Biochemist: The starting design is a 66-residue minibinder against the bacterial RNA polymerase subunit sigma-24.

Target: MRPSPDQDARYLEATVAHGRALQRLASATEANPERRRDLLQDMHVALWRSFASFDGRCSVRTWVYRVAHNVAASHVDREQRTRAPFVPLEDIEHLPSAQNLSAEVEESEALSRLNAIIRRLGPPDRQIITLYLEGLDAASIAEITGLSAGAVATRVSRLKTHLARLFQETANV

Starting binder: MSRFDPDSPEFRREFARRLEEAAERFRAAGRPDALPLVAQGRRLLRRGSKYHGYLADFFLELAEEV

Folding the sequences together gives this model.
Amino acid sequence: MRPSPDQDARYLEATVAHGRALQRLASATEANPERRRDLLQDMHVALWRSFASFDGRCSVRTWVYRVAHNVAASHVDREQRTRAPFVPLEDIEHLPSAQNLSAEVEESEALSRLNAIIRRLGPPDRQIITLYLEGLDAASIAEITGLSAGAVATRVSRLKTHLARLFQETANV
Amino acid sequence: MSRFDPDSPEFRREFARRLEEAAERFRAAGRPDALPLVAQGRRLLRRGSKYHGYLADFFLELAEEV
């Protein structure tokens, strides 16, 4: 008996719709290019396998993000020995990547800096911010993370407060 | 809130308007500290992708926090 064509079709549809989001999640998770490529491959393998058991009780988007973020979390867990320690949210504006940033920083540097900060965040804040930046609402983030929508909203508010301070400091040298 | 399609011309024009209106509000309110964040949003919006639209909106939200 052949594997279901629905599995392959769902996977291809998901990669057309969400493949760039997976790449962005991998970048926000892993700084090393070789390990990032391996992480992205792991996400794609896991996603393809997962569609064998997808029952349609949630949207394809929710399913894709749930699978990919579980893979990312496992990756971080396996790499903890070599990974820089997580930084408490209130301390992110003191991270070395924030110093000496000039006012003429190009958009690519701002995104690179944002990803570097995200990689230093612990759970669940790293997961929340990466989903928020993909345009997901609090209810969708709550469904993916297992948190309440209220808890998501509170954490997003705290994230914005500290990130605003960090990026505001770029005007001072 | 319903988000506009960031790849459409309507989205880019609407977000550019929002950023400029916010900059005017911050100047009038004596909050020049927020203007660099608006400028980051403006630069990100020039890329024109859906994701850069979300990033520009995010930086406007950060500017409101200042």

How does it sit?

Structural biologist: Its third helix lays Y51, L55, F58, F59 and L62 against a largely hydrophobic target surface that includes L111, L133, L163 and F167. Helix 2 and both terminal loops add contacts. Every structure and binding outcome here is predicted rather than measured. Residues numbered above 66 always belong to the target.

Biochemist: In the first trial, binder Y51 rests against target R24, L111, L133 and E134. Any binding benefit from Y51→F?

Structural biologist: Yes, a predicted benefit, making this the incumbent, the design to build on and beat. Phenylalanine keeps the same neighbours, so the ring seems sufficient, and shedding the hydroxyl may suit the nearby leucines.

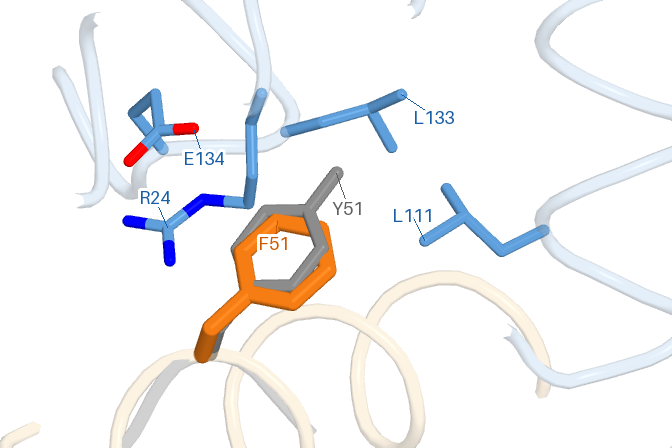
Y51→F, with the old side chain gray, the new one orange, and target R24, L111, L133 and E134 blue. The close-ups each come from a single predicted structure, whose polar contacts are dashed; a bond that most other predictions lack is treated as absent in the text.

Biochemist: Binder F59 touches A110, L114 and F167. Would you expect F59→W to destabilise the complex?

Structural biologist: No, predicted stability stays about the same, so the incumbent keeps F59. Tryptophan meets the same residues, apparently fitting without adding anything useful.

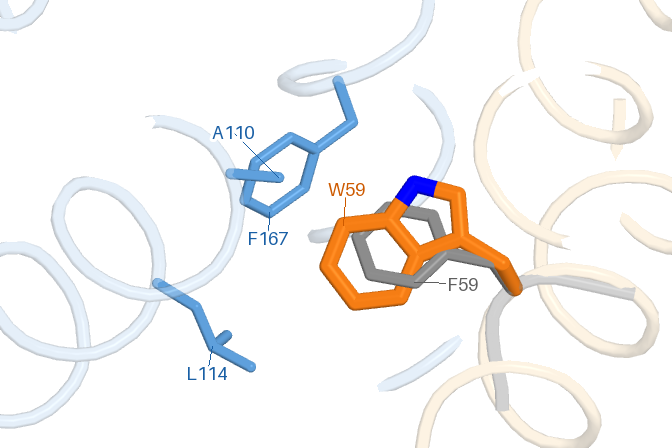
F59→W beside target A110, L114 and F167.

Biochemist: Binder L55 touches L111, while F58 nestles among L114, I129, Y132, L133, K160 and L163. With L55→I and F58→L, should we expect improvement?

Structural biologist: No, expect a steep decline. The binder shifts, I55 meets F167 instead, and L58 gains A164 but misses L114, I129 and L133. Leucine probably underfills that pocket, though either substitution could contribute.

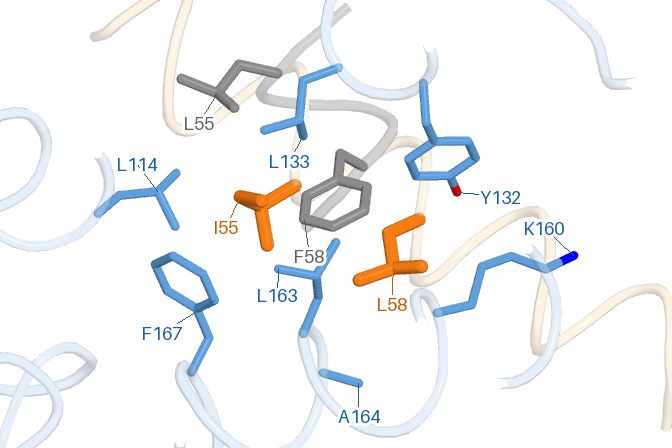
L55→I and F58→L amid target L114, Y132, L133, L163 and F167.

Biochemist: Binder L44, in helix 2, grazes S108 and A110, and the terminal V66 touches A164 and Q168. Would L44→E with V66→L hurt binding?

Structural biologist: No, the pair is predicted to help, actually, and both enter the incumbent. E44 hydrogen-bonds to S108, while L66 keeps valine's partners. The polar bond, leucine's longer reach or both may be responsible.

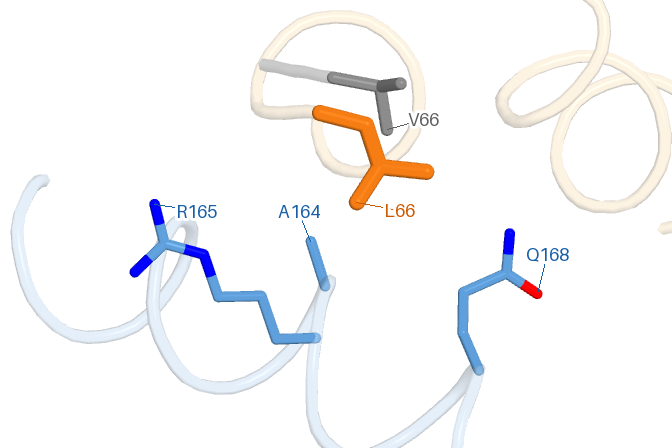
V66→L beside target A164, R165 and Q168.

Biochemist: Binder E44 now bonds to S108, and E65, in helix 3, touches K160 and hydrogen-bonds to T161. Suppose E44→Y and E65→L were introduced. What would happen?

Structural biologist: Predicted binding weakens greatly. Y44 trades S108 for the backbone of E107, L65 trades T161 for A164, and binder L55 leaves L111. Binder R47 gains a salt bridge to E107, but the bulky tyrosine may disturb how helix 2 sits. Its effect can't be separated from leucine's.

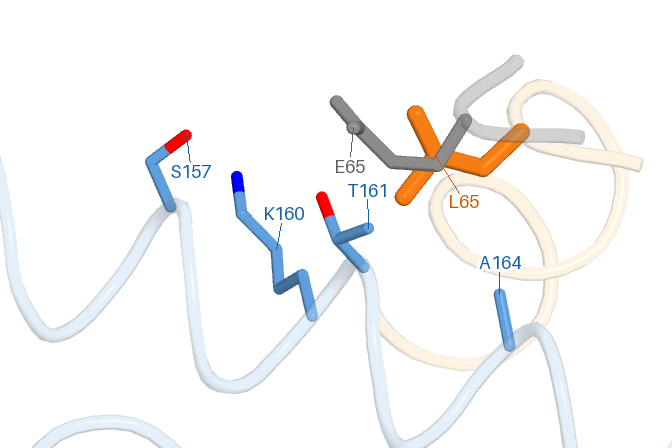
E65→L beside target S157, K160, T161 and A164.

Biochemist: Starting from those same bonds to S108 and T161, would a variant with E44→H and E65→A outcompete the incumbent?

Structural biologist: Yes, the prediction is that it would, and it takes over. H44 keeps the S108 bond, and A65 touches only K160, so the T161 bond looks dispensable. Elsewhere, the backbone of binder M1 gains hydrogen bonds to D137 and S140, and that of binder R3 to G135. Neither substitution earns sole credit.

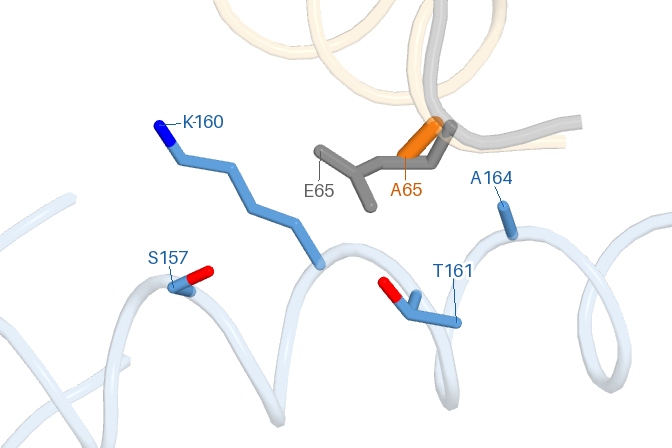
E65→A beside target S157, K160, T161 and A164.

Biochemist: Binder R3, in the N-terminal loop, hydrogen-bonds to Y132, G135 and L136 and touches D137, while L55 meets L111. Any benefit from R3→I with L55→I?

Structural biologist: None. The pair is a large predicted liability. I3 finds no lasting partner, I55 moves to L133, and binder M1 and H44 lose their bonds. Isoleucine cannot replace arginine's side-chain hydrogen bonds, which may release the loop, but its branching could also sit poorly in helix 3.

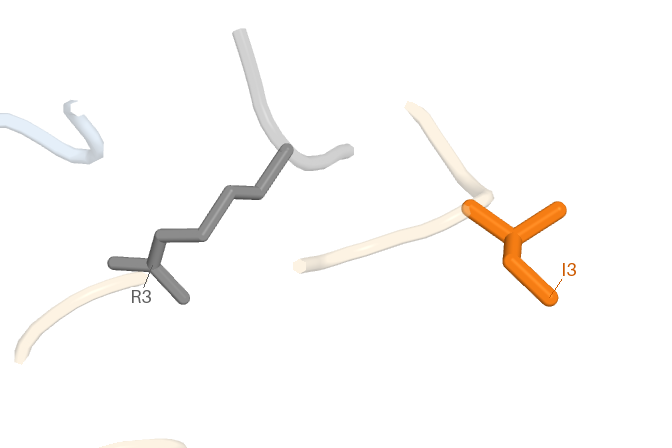
R3→I, with the old binder laid onto the new pose and no target residue close enough to draw.

Biochemist: Binder L66 lies against A164 and Q168. Would you expect L66→K to destabilise the complex?

Structural biologist: Yes, severe destabilisation is predicted. The variant can't be placed reliably, so its contacts are unknown. Perhaps a charge is unwelcome beside A164, particularly with the target's positive R165 nearby.

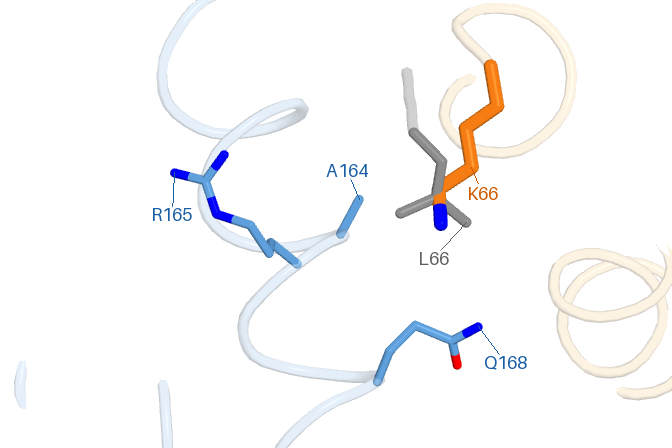
L66→K, laid onto the earlier design's pose, beside target A164, R165 and Q168.

Biochemist: Binder M1 bonds through its backbone to D137 and S140, and Y54, in helix 3, covers E134 and G135. If we introduced M1→H and Y54→K, should the binder improve?

Structural biologist: No, expect a large decline. The pose changes, with K54 bonding to Y132 and touching L133 and G135. Binder H1 has no stable contact, and R3 loses Y132. Lysine may displace that arginine, although this trial doesn't isolate it.

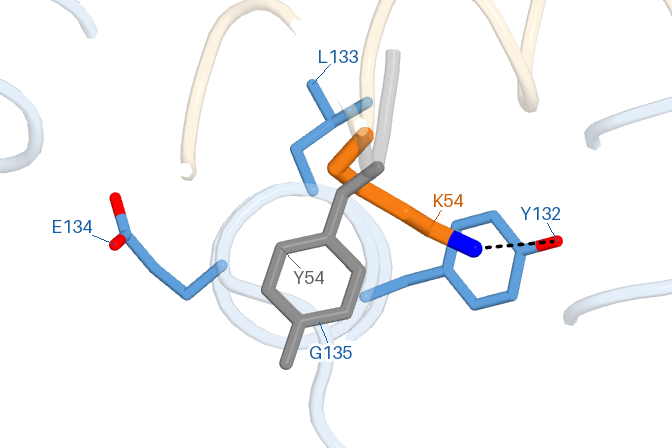
Y54→K beside target Y132, L133, E134 and G135.

Biochemist: Would Y54→A alone, removing the ring from E134 and G135, hurt how the binder sticks?

Structural biologist: Yes, it's predicted to hurt badly. Alanine only brushes L133, and binder M1 and R3 lose backbone bonds. Glycine leaves room for a ring to lie against the target's backbone, and that ring may also brace the binder's N-terminal loop.

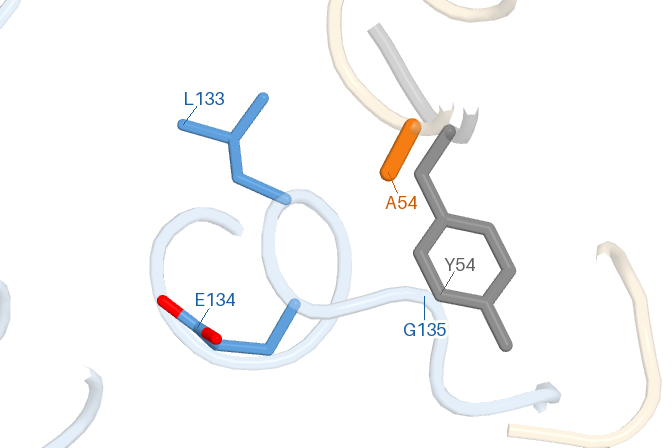
Y54→A beside target L133, E134 and G135.

Biochemist: Suppose the binder had Y54→E at that same E134 and G135 patch. What would happen to binding?

Structural biologist: It's expected to weaken sharply. Glutamate touches only G135, and the N-terminal loop again loses bonds. Repulsion from E134 may contribute, but positive, small and negative replacements all appear in much poorer designs, suggesting the missing ring matters most.

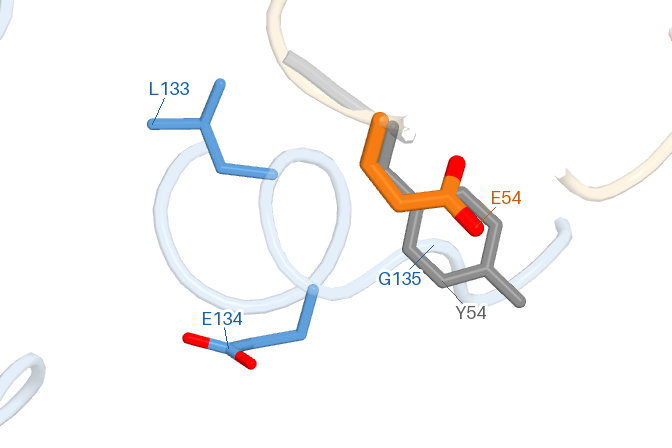
Y54→E beside target L133, E134 and G135.

Biochemist: Binder L37, in helix 2, touches F167 and Q168. E61, in helix 3, hydrogen-bonds to Y132 and forms a salt bridge with K160. Would L37→F with E61→K outcompete the incumbent?

Structural biologist: No, it's predicted to lose heavily. F37 adds A164, but K61 scarcely reaches Y132 or K160, and N-terminal bonds disappear. Putting a positive charge beside K160 is a plausible cause, though the phenylalanine may share the blame.

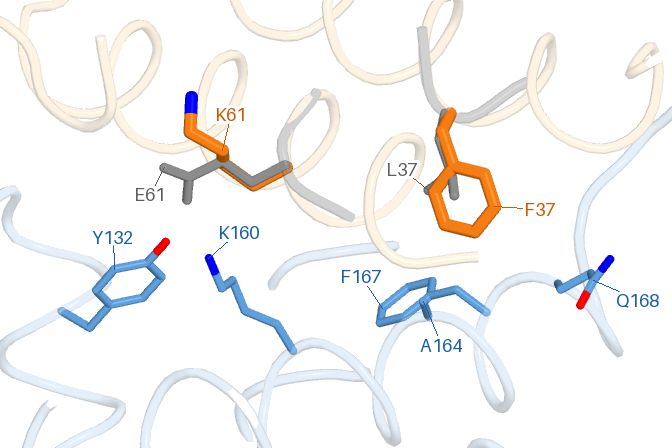
L37→F and E61→K with target Y132, K160, A164, F167 and Q168.

Biochemist: Binder F59 now contacts A110 and F167, and L66 contacts A164 and Q168. Any benefit from F59→Y with L66→K?

Structural biologist: None, they're a major liability in the prediction. The binder repositions, Y59 keeps only F167, and K66 only A164. Binder D7 gains a salt bridge to target R24, while H44 loses its S108 bond. L66→K fares very poorly alone, so this says little about tyrosine.

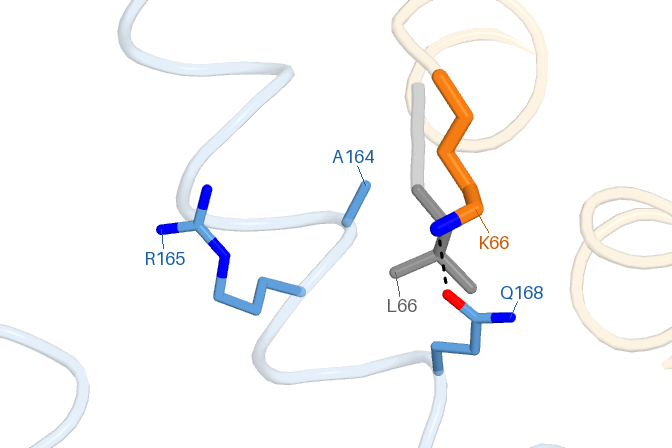
L66→K beside target A164, R165 and Q168.

Biochemist: Binder L37 sits on F167 and Q168, and H44 bonds to S108. Would you expect L37→F with H44→L to destabilise the complex?

Structural biologist: Yes, the modelled complex is destabilised. F37 touches A164, F167 and V173, L44 merely skims S108, and binder M1 and R3 lose backbone bonds. Leucine's side chain cannot hydrogen-bond, which may explain the decline, but so might the extra bulk at 37.

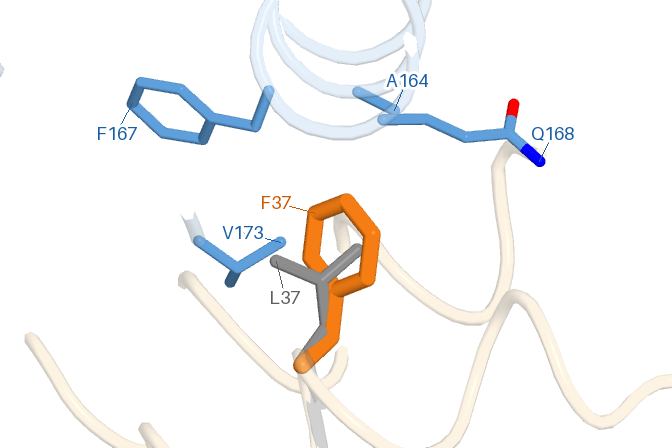
L37→F beside target A164, F167, Q168 and V173.

Biochemist: Binder F59 spans A110 and F167. If we introduced F59→L, should we expect improvement?

Structural biologist: No, expect a steep drop. Leucine keeps F167 but misses A110, and the N-terminal loop loses bonds, a distant effect the local contacts don't explain. Since tryptophan is tolerated, this site probably needs an aromatic ring's reach.

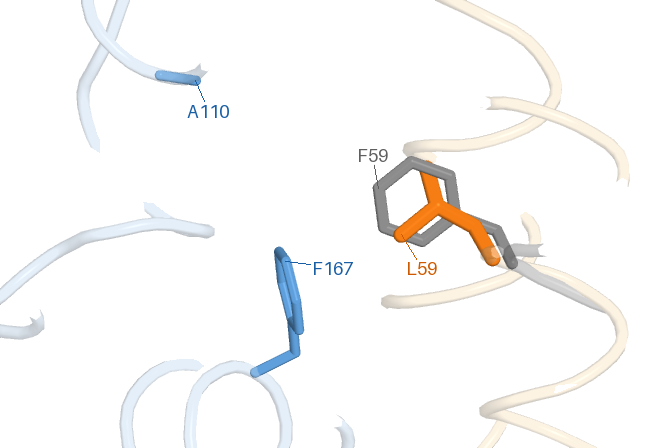
F59→L beside target A110 and F167.

Biochemist: Alongside F59 on A110 and F167, binder L62 touches K160, L163 and A164. Would F59→M with L62→I hurt binding?

Structural biologist: Yes, it's predicted to hurt greatly. M59 hardly reaches F167, I62 swaps K160 for F167, and binder H44 and L55 let go of S108 and L111. Losing the ring fits the F59→L result, though isoleucine's branching may also disturb the helix.

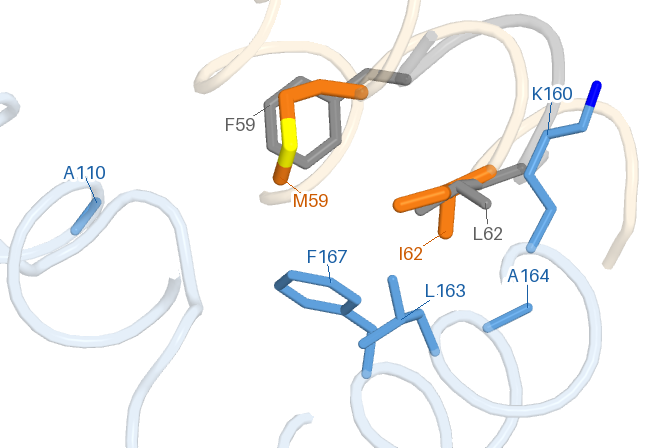
F59→M and L62→I with target A110, K160, L163, A164 and F167.

Biochemist: Which design comes out best overall?

Structural biologist: The incumbent carrying Y51→F, L44→H, E65→A and V66→L relative to the start. It's predicted to bind far better than the starting design, with a confidently modelled interface.

Final binder: MSRFDPDSPEFRREFARRLEEAAERFRAAGRPDALPLVAQGRRHLRRGSKFHGYLADFFLELAEAL

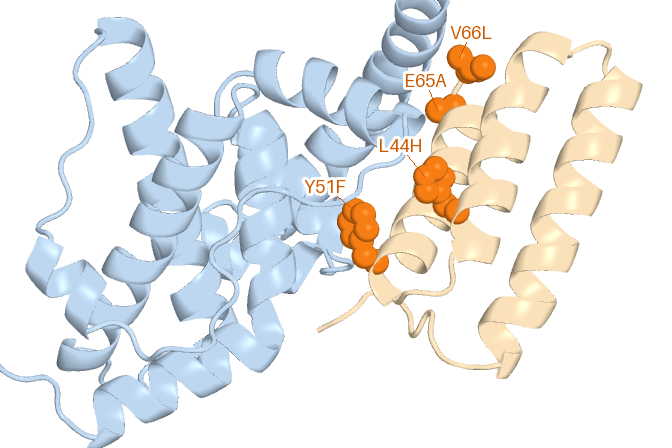
The final complex, with the target pale blue, the binder pale orange and side chains that differ from the start as orange spheres.

Biochemist: So what does this target want from a binder?

Structural biologist: The predictions favor a hydrophobic face on binder helix 3: phenylalanine at 51 and 58, aromatic rings at 54 over G135 and at 59 against F167, and leucines at 55 and 62. Leucines at 37 and 66 flank it. Around that core they favor polar anchors, with binder R3 holding the target's Y132 to D137 stretch, E61 pairing with K160, and a hydrogen-bonding partner for S108 at 44. Alanine suffices at 65.

They most directly disfavor removing the ring at 54 or 59, or putting lysine at 66. Shrinking F58, reversing the charge at 61, enlarging L37 and placing isoleucine at 3, 55 or 62 also look risky, though that evidence, like the case for the polar anchors, comes from paired substitutions.